# Redesigning a minibinder against CheY

The target was the chemotaxis protein CheY from Chitinivibrionales, or possibly one domain of it.

Target sequence: MAYTILIADDSEVIRGSLERTIGMTRLPVKHIISVEDGAQALKVLQEQWVDILFTDIHMPNMNGVELITRMHESSDLAQIPAAVISSEASQKRIDQLTALGVCGYIKKPFTPEKIRALILTTLGGWDEAE

Starting binder sequence: RRYELFKLFSKKEQEKLIKLVKEMDEKDESRAAIYKKLEEFVENSSAKTLAKAVEEAKKKGDHSDLHNLYEVAKALQ

Predicted complex (target, then binder):
Amino acid sequence: MAYTILIADDSEVIRGSLERTIGMTRLPVKHIISVEDGAQALKVLQEQWVDILFTDIHMPNMNGVELITRMHESSDLAQIPAAVISSEASQKRIDQLTALGVCGYIKKPFTPEKIRALILTTLGGWDEAE
Amino acid sequence: RRYELFKLFSKKEQEKLIKLVKEMDEKDESRAAIYKKLEEFVENSSAKTLAKAVEEAKKKGDHSDLHNLYEVAKALQ
């Protein structure tokens, strides 16, 4: 099984770092797609099968909260797990995102171990349960 | 739970579904094309109750059952 992973973050440095970190997880990854805002992410989600989205909160044009909200407004996109990667760690923000149904919250700096655990908990548990 | 819909198909149908999903994944089929092909598979299958549920959900734009079938069949490759 090979995953298609979408990254939305307005920082080229962060997108590159996350892409490399995903590579270090040694998970079977088919595609890593990186975009710089929520509007571009939404377009990719509508055009391709994406197994999991990693999104920042603060992005120009369409931020991460708006992106997740738009995904839930579409039955097709509502099934796609979204995780937040952010420098913000307040419990209030974490509670807000949990209420929006995100599958996880990773405070920067991210590590291969945290990314691997989140992906496996979200997508891989079916294999182990069966 | 997540495996329950897949198990509604016969063993022969399960093998066909796994092959179909593998081909769609290899071709990078669009989300819309995936749902259309899975809908056709379910409609032509022995799982008639599931076929009715999928058709009713489609009227609401709800593809959650088809999404589950794709994910399970992908995982079983």

All structures and effects described here are computed predictions, not measurements, and real binding may differ.

## Round 1: R31A and H63F

In the starting binder, R31 on helix 3 lay against target residues W49, D76 and I80, while H63 on helix 5 made a hydrogen bond to target D76. They became alanine and phenylalanine, respectively.

The variant was far less likely to bind, by the model, which could not place it reliably on the target. Alanine removed most of a long side chain, and phenylalanine could not hydrogen bond to aspartate. Either loss could have been responsible.

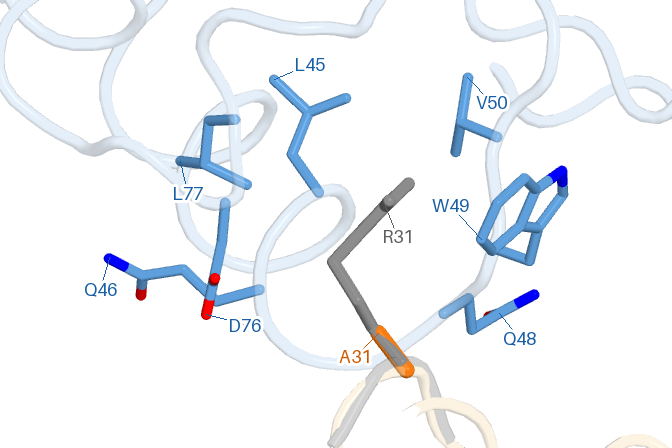
R31A, with the variant laid onto the earlier pose near target W49 and D76; the old side chain is gray, the new one orange and target residues blue. Only one of the repeated predictions is pictured each time, with dashes for its possible hydrogen bonds; the description keeps to bonds found in a majority of the models.

## Round 2: H63K

Binder H63, the hydrogen-bonding partner of target D76, was changed on its own to lysine.

The mutation was predicted to stabilize the complex, and this variant became the parent sequence. K63 formed a salt bridge with D76 and rested against target S75, although binder G61 lost its backbone hydrogen bond to S75. Lysine is reliably positive near neutral pH, whereas histidine is mostly uncharged, which probably made it the better partner for an aspartate.

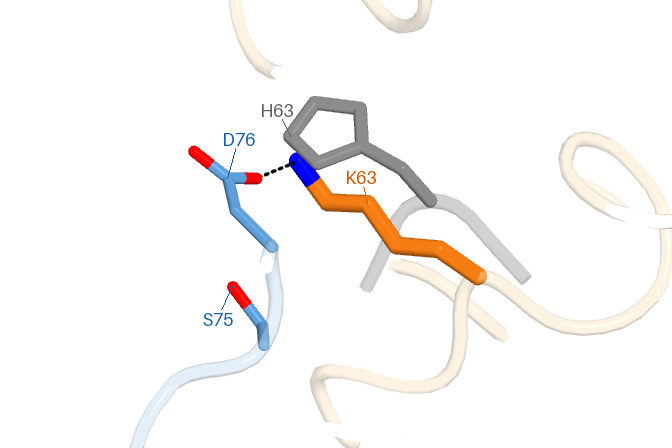
H63K beside target S75 and D76.

## Round 3: E43K

Binder E43, on helix 3, had no lasting contact with the target. Lysine reversed its charge.

The modelled interaction got weaker, and the parent sequence was kept. K43 made no lasting contact either, so the contacts did not explain the result.

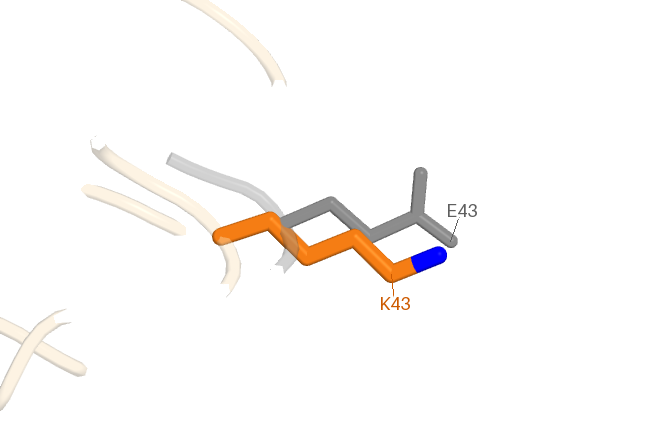
E43K, with no target residue near enough to be drawn.

## Round 4: R2K, H67A and Y70I

In the parent sequence, R2 on helix 1 leaned on target W126 and hydrogen bonded to the backbone of target G124. On helix 5, H67 touched target W49 and Q79, and Y70 also touched W49. The three became lysine, alanine and isoleucine.

Together they were predicted to impair binding and were discarded. K2 kept W126 but lost the hydrogen bond, A67 reached only Q79, and I70 still met W49. Binder Y35 also lost contact with W49, while binder E29 gained a backbone-to-backbone hydrogen bond with it. Fewer rings around this tryptophan may have meant poorer packing, but no mutation could be blamed individually.

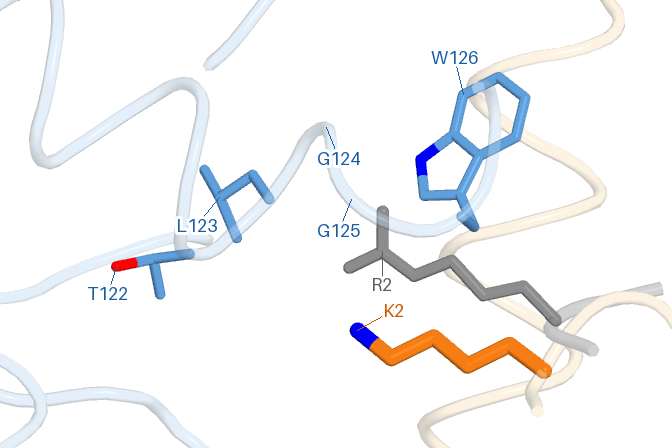
R2K near target G124 and W126.

## Round 5: A75V and L76M

Near the end of the binder's helix 5, A75 sat against target W126, while L76 had no consistent target contact. They were replaced by valine and methionine.

The modelled interface deteriorated, so neither mutation was retained. V75 still touched W126, and M76 found no partner. Binder E71 gained contact with target W49, and K63 lost contact with target S75. These small shifts offered no clear explanation, though valine's branched side chain generally suits a helix less well than alanine does.

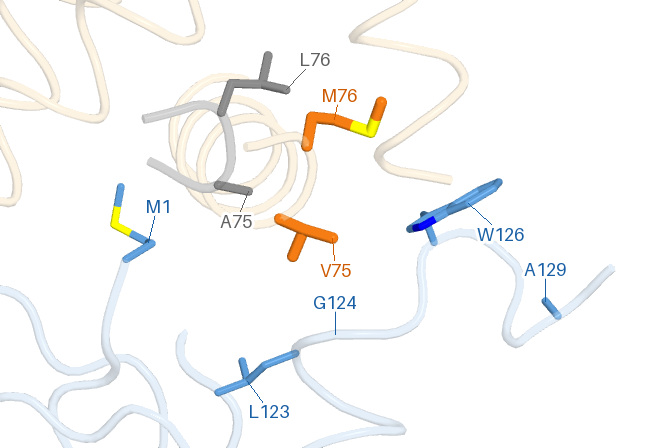
A75V and L76M, with target M1, L123 and W126.

## Round 6: R2D and K74E

Two basic binder residues became acidic. R2 had contacted target W126 and the G124 backbone, while K74 on helix 5 had lain against target M1 and formed a salt bridge with target D51.

The pair was predicted to destabilize the complex severely and was rejected. No dependable binding arrangement emerged. Glutamate at 74 would have faced the like charge of D51, and aspartate at 2 could not donate arginine's hydrogen bond. Both were plausible causes.

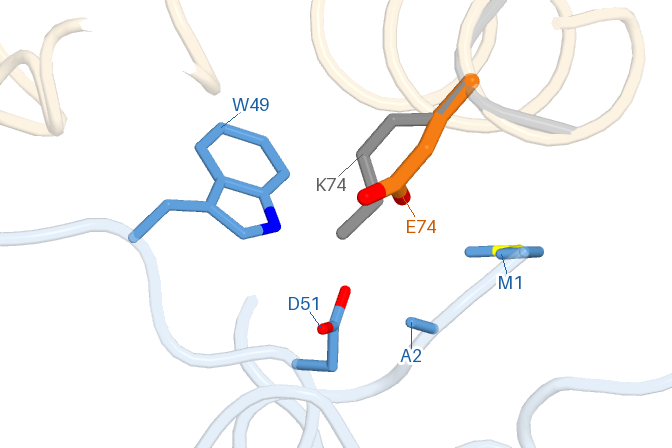
K74E, with the variant superimposed on the earlier pose near target M1 and D51.

## Round 7: E71R and K74R

Binder E71, on helix 5, only grazed target M1, L123 and W126, while K74 touched M1 and paired with target D51. Both became arginine.

Predicted binding was essentially unchanged, and the parent sequence stayed. R74 preserved the M1 contact and the salt bridge, suggesting that either basic residue could serve there. R71 lay against L123 and W126 and hydrogen bonded to the L123 backbone, but these added contacts brought the pair no net advantage.

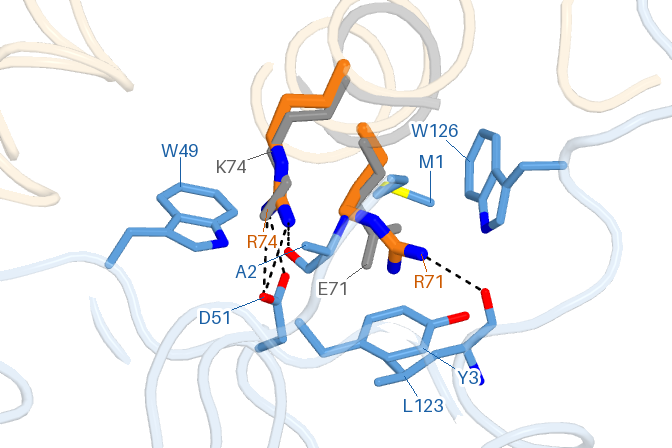
E71R and K74R among target M1, D51, L123 and W126.

## Round 8: N68M

Binder N68, on helix 5, had no persistent contact with the target. It was exchanged for the longer, nonpolar methionine.

By the model, this variant was less likely to bind, and it was set aside. M68 made no persistent contact, and binder K63 no longer rested on target S75. In this sequence, methionine may have added hydrophobic surface without finding anything to bury it against.

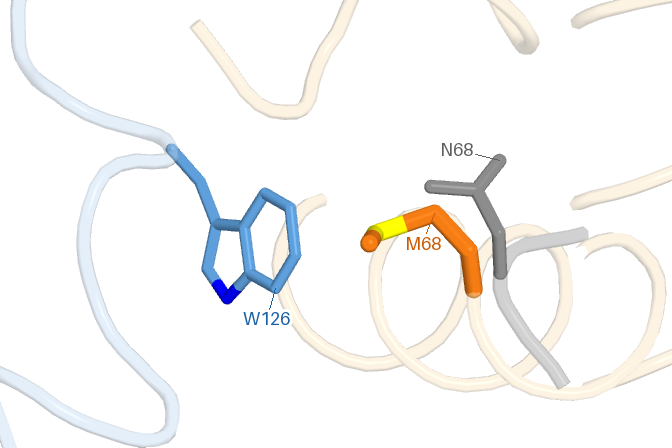
N68M near target W126.

## Round 9: R2L and E71L

Leucine replaced both binder R2, which contacted target G124 and W126, and binder E71, which brushed target M1, L123 and W126.

The modelled interaction got much weaker, and the parent sequence remained. With no trustworthy model of the complex, new contacts could not be assigned. Leucine might seem suited to a nearby tryptophan, but it could not make R2's side-chain hydrogen bond. The share of each mutation was unresolved.

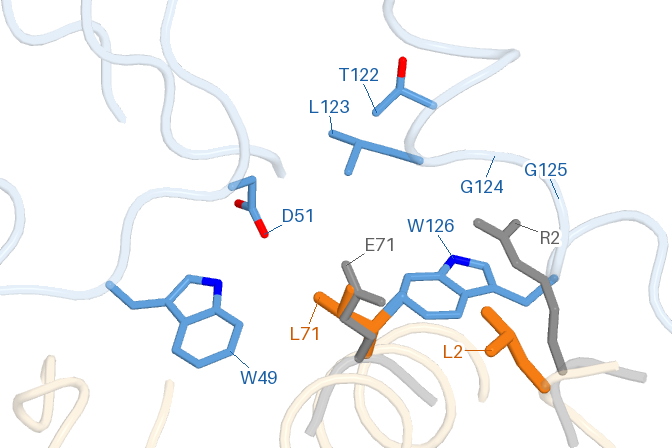
R2L and E71L, with target W49, D51, G124 and W126.

## Round 10: D25R, N68M and Y70Q

Binder D25, on helix 2, held target K30 through a salt bridge and a backbone hydrogen bond. N68 had no regular partner, and Y70 lay on target W49. They became arginine, methionine and glutamine.

The combination was predicted to impair binding greatly and was dropped. The binder's position became uncertain. Arginine at 25 would have put a positive charge beside K30, and glutamine at 70 removed a ring from W49. Either could have added to the penalty already seen with N68M in this parent sequence.

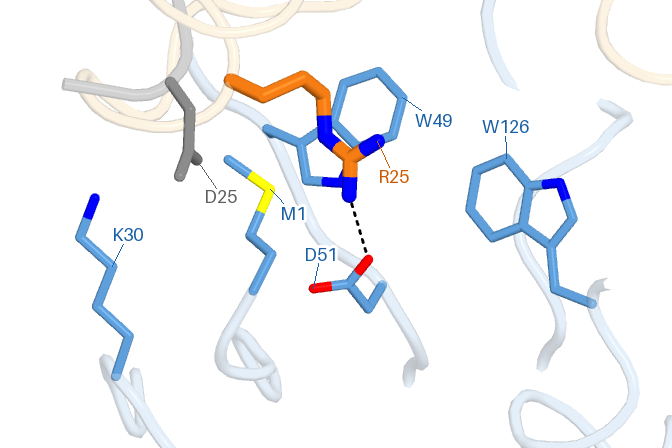
D25R, with target K30, W49 and D51.

## Round 11: Y3Q and R31Q

Binder Y3, on helix 1, touched target W126. Binder R31 lay against target W49 and I80 and hydrogen bonded to the backbone of target V50. Both became glutamine.

The modelled interface deteriorated sharply, and the mutations were not kept. The model found no convincing placement for the binder. Glutamine can donate hydrogen bonds, but it lacks both tyrosine's ring and arginine's reach and charge, so either site could have suffered.

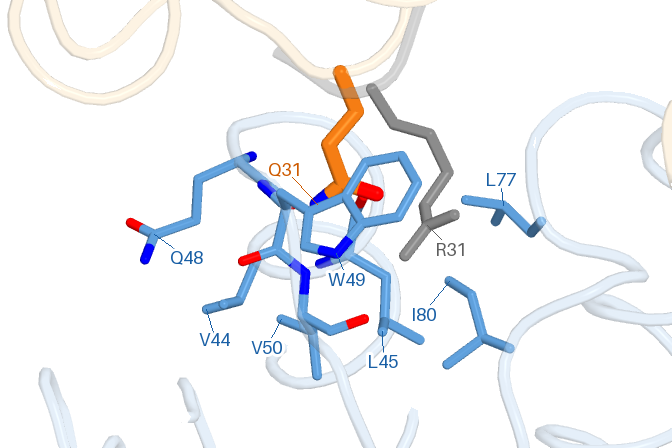
R31Q, with the variant overlaid on the earlier pose near target W49, V50 and I80.

## Round 12: R31L

Binder R31 alone was changed to leucine, placing a purely nonpolar side chain where arginine had met target W49, I80 and the V50 backbone.

This mutation was predicted to destabilize the complex strongly and was discarded. No reliable pose remained. As a single change, it showed that position 31 mattered in its own right, and suggested that hydrophobic packing could not replace arginine's polar tip.

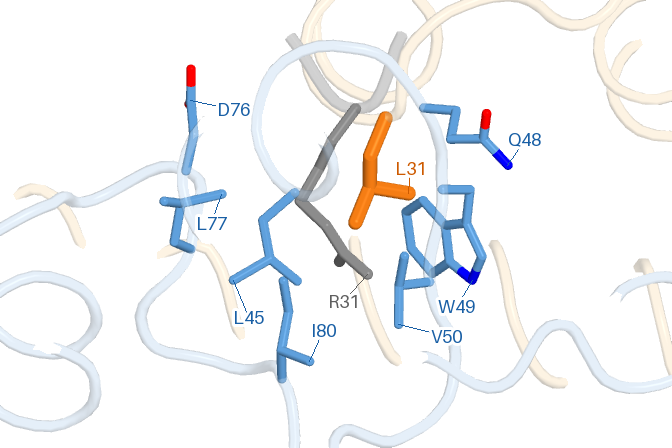
R31L, with the variant placed on the earlier pose near target W49, V50 and I80.

## Round 13: R31P, Y70W and K74P

Proline replaced binder R31, which contacted target W49, V50 and I80, and binder K74, which contacted target M1 and D51. Binder Y70, against W49, was enlarged to tryptophan.

The model rated the variant much less likely to bind, leaving the parent sequence in place. It gave no credible pose. The prolines removed two basic contact residues and, lacking a backbone NH, may have distorted their helices. Tryptophan at 70 could not be judged separately.

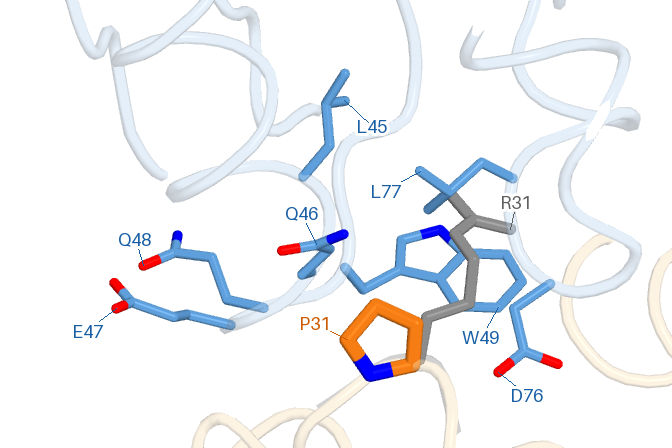
R31P, with the variant aligned to the earlier pose near target L45, W49 and D76.

## Round 14: R31M

Methionine, which is long and flexible, replaced binder R31 at its site beside target W49, V50 and I80.

The modelled interaction became far weaker, and arginine was retained. Again the binder could not be positioned with confidence. Together with the leucine result, this suggested that the site needed arginine's charge or hydrogen-bond donors as well as its length.

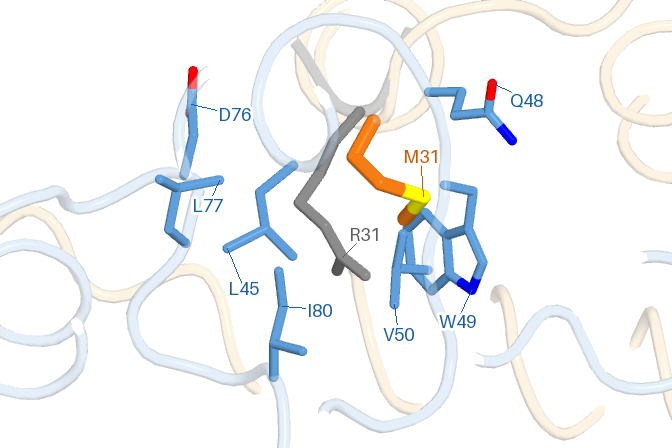
R31M, with the variant laid over the earlier pose near target W49, V50 and I80.

## Round 15: H67Y and Y70F

Binder H67, which touched target W49 and Q79, became tyrosine. Binder Y70, also on W49, lost its hydroxyl group to become phenylalanine.

The pair was predicted to improve binding and was carried into a new parent sequence. Y67 kept both contacts and also reached target W126, while F70 stayed on W49. Elsewhere, binder R2 gained contact with target G125, binder S30 met target E47, and R31 hydrogen bonded to the backbone of target D76. Binder Y3 lost contact with W126.

A larger ring at 67, with a ring preserved at 70, probably covered the target's tryptophans better. This agreed with round 4, where both rings were removed, although neither mutation was tested alone.

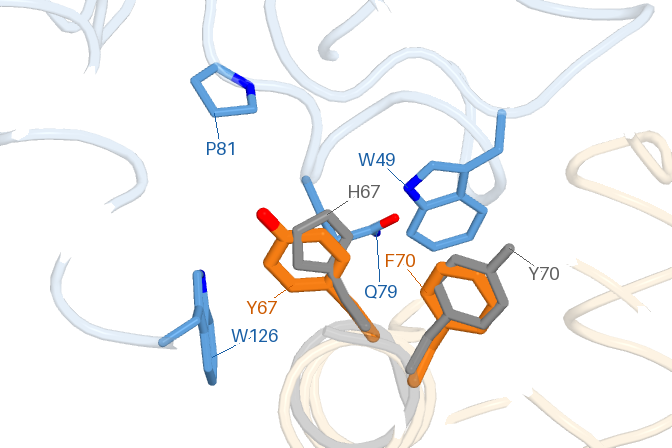
H67Y and Y70F against target W49, Q79 and W126.

## Round 16: Y35H, N68M and E71Q

In the new parent sequence, Y35 on helix 3 lay against target W49 and D76 and hydrogen bonded to target Q79. Binder N68 and E71 both touched target W126, with E71 close to the like charge of target D51. They became histidine, methionine and glutamine, respectively.

The modelled interface improved greatly, and all three mutations were kept. H35 had no lasting target contact, but M68 settled against Q79. Q71 touched W49, Q79 and W126 and hydrogen bonded to the Q79 backbone. Binder R2 also bonded to that backbone and left target G125, while R31 exchanged its backbone partner V50 for L45. Binder D28 gained packing against target H31, and S30 lost target E47.

Glutamine plausibly relieved repulsion from D51 while adding a hydrogen bond. Charge relief was probably not the whole explanation, since the E71R variant had brought no gain and the E71L variant had fared much worse. Methionine at 68, unfavorable alone in round 8, now had a packing partner. The individual contributions remained unknown.

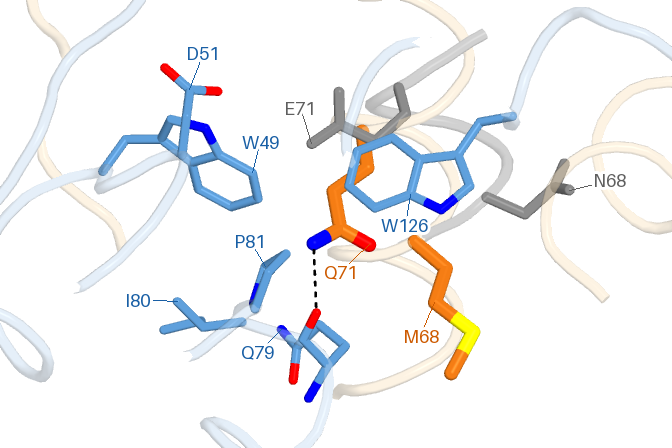
E71Q and N68M, with target W49, D51, Q79 and W126.

## The resulting design

The round 16 variant was the best overall, carrying Y35H, H63K, H67Y, N68M, Y70F and E71Q. Its interface was modelled with confidence, and it was predicted to bind far better than the starting design.

Final binder sequence: RRYELFKLFSKKEQEKLIKLVKEMDEKDESRAAIHKKLEEFVENSSAKTLAKAVEEAKKKGDKSDLYMLFQVAKALQ

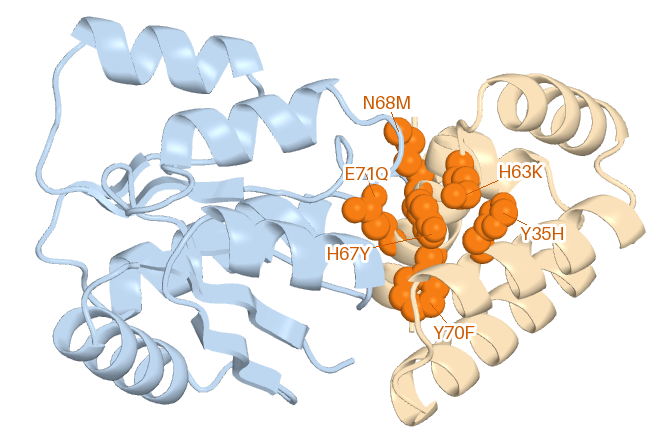
The whole final complex, with the target pale blue, the binder pale orange and side chains that differ from the start as orange spheres.

## What the predictions favored against this target

The interface centered on the target's loop residues W49, Q79 and W126. The predictions favored aromatic rings at binder positions 67 and 70 against W49, supported by I34. They also favored a neutral, hydrogen-bonding glutamine at 71, together with methionine at 68 once it could reach Q79. Arginine at 31, packing on W49 and bonding to the target backbone, was the clearest requirement: every variant without it fared far worse. Variants lacking R2 also declined, though each carried other mutations.

Around this center, the favored design matched the target's charges, with lysine at binder position 63 for D76, lysine or arginine at 74 for D51, and aspartates at 25 and 28 for K30. The predictions argued against placing like charges at these sites, putting proline in the contacting helices, trading hydrogen-bonding arginines for nonpolar residues, and adding hydrophobic side chains with nothing to pack against.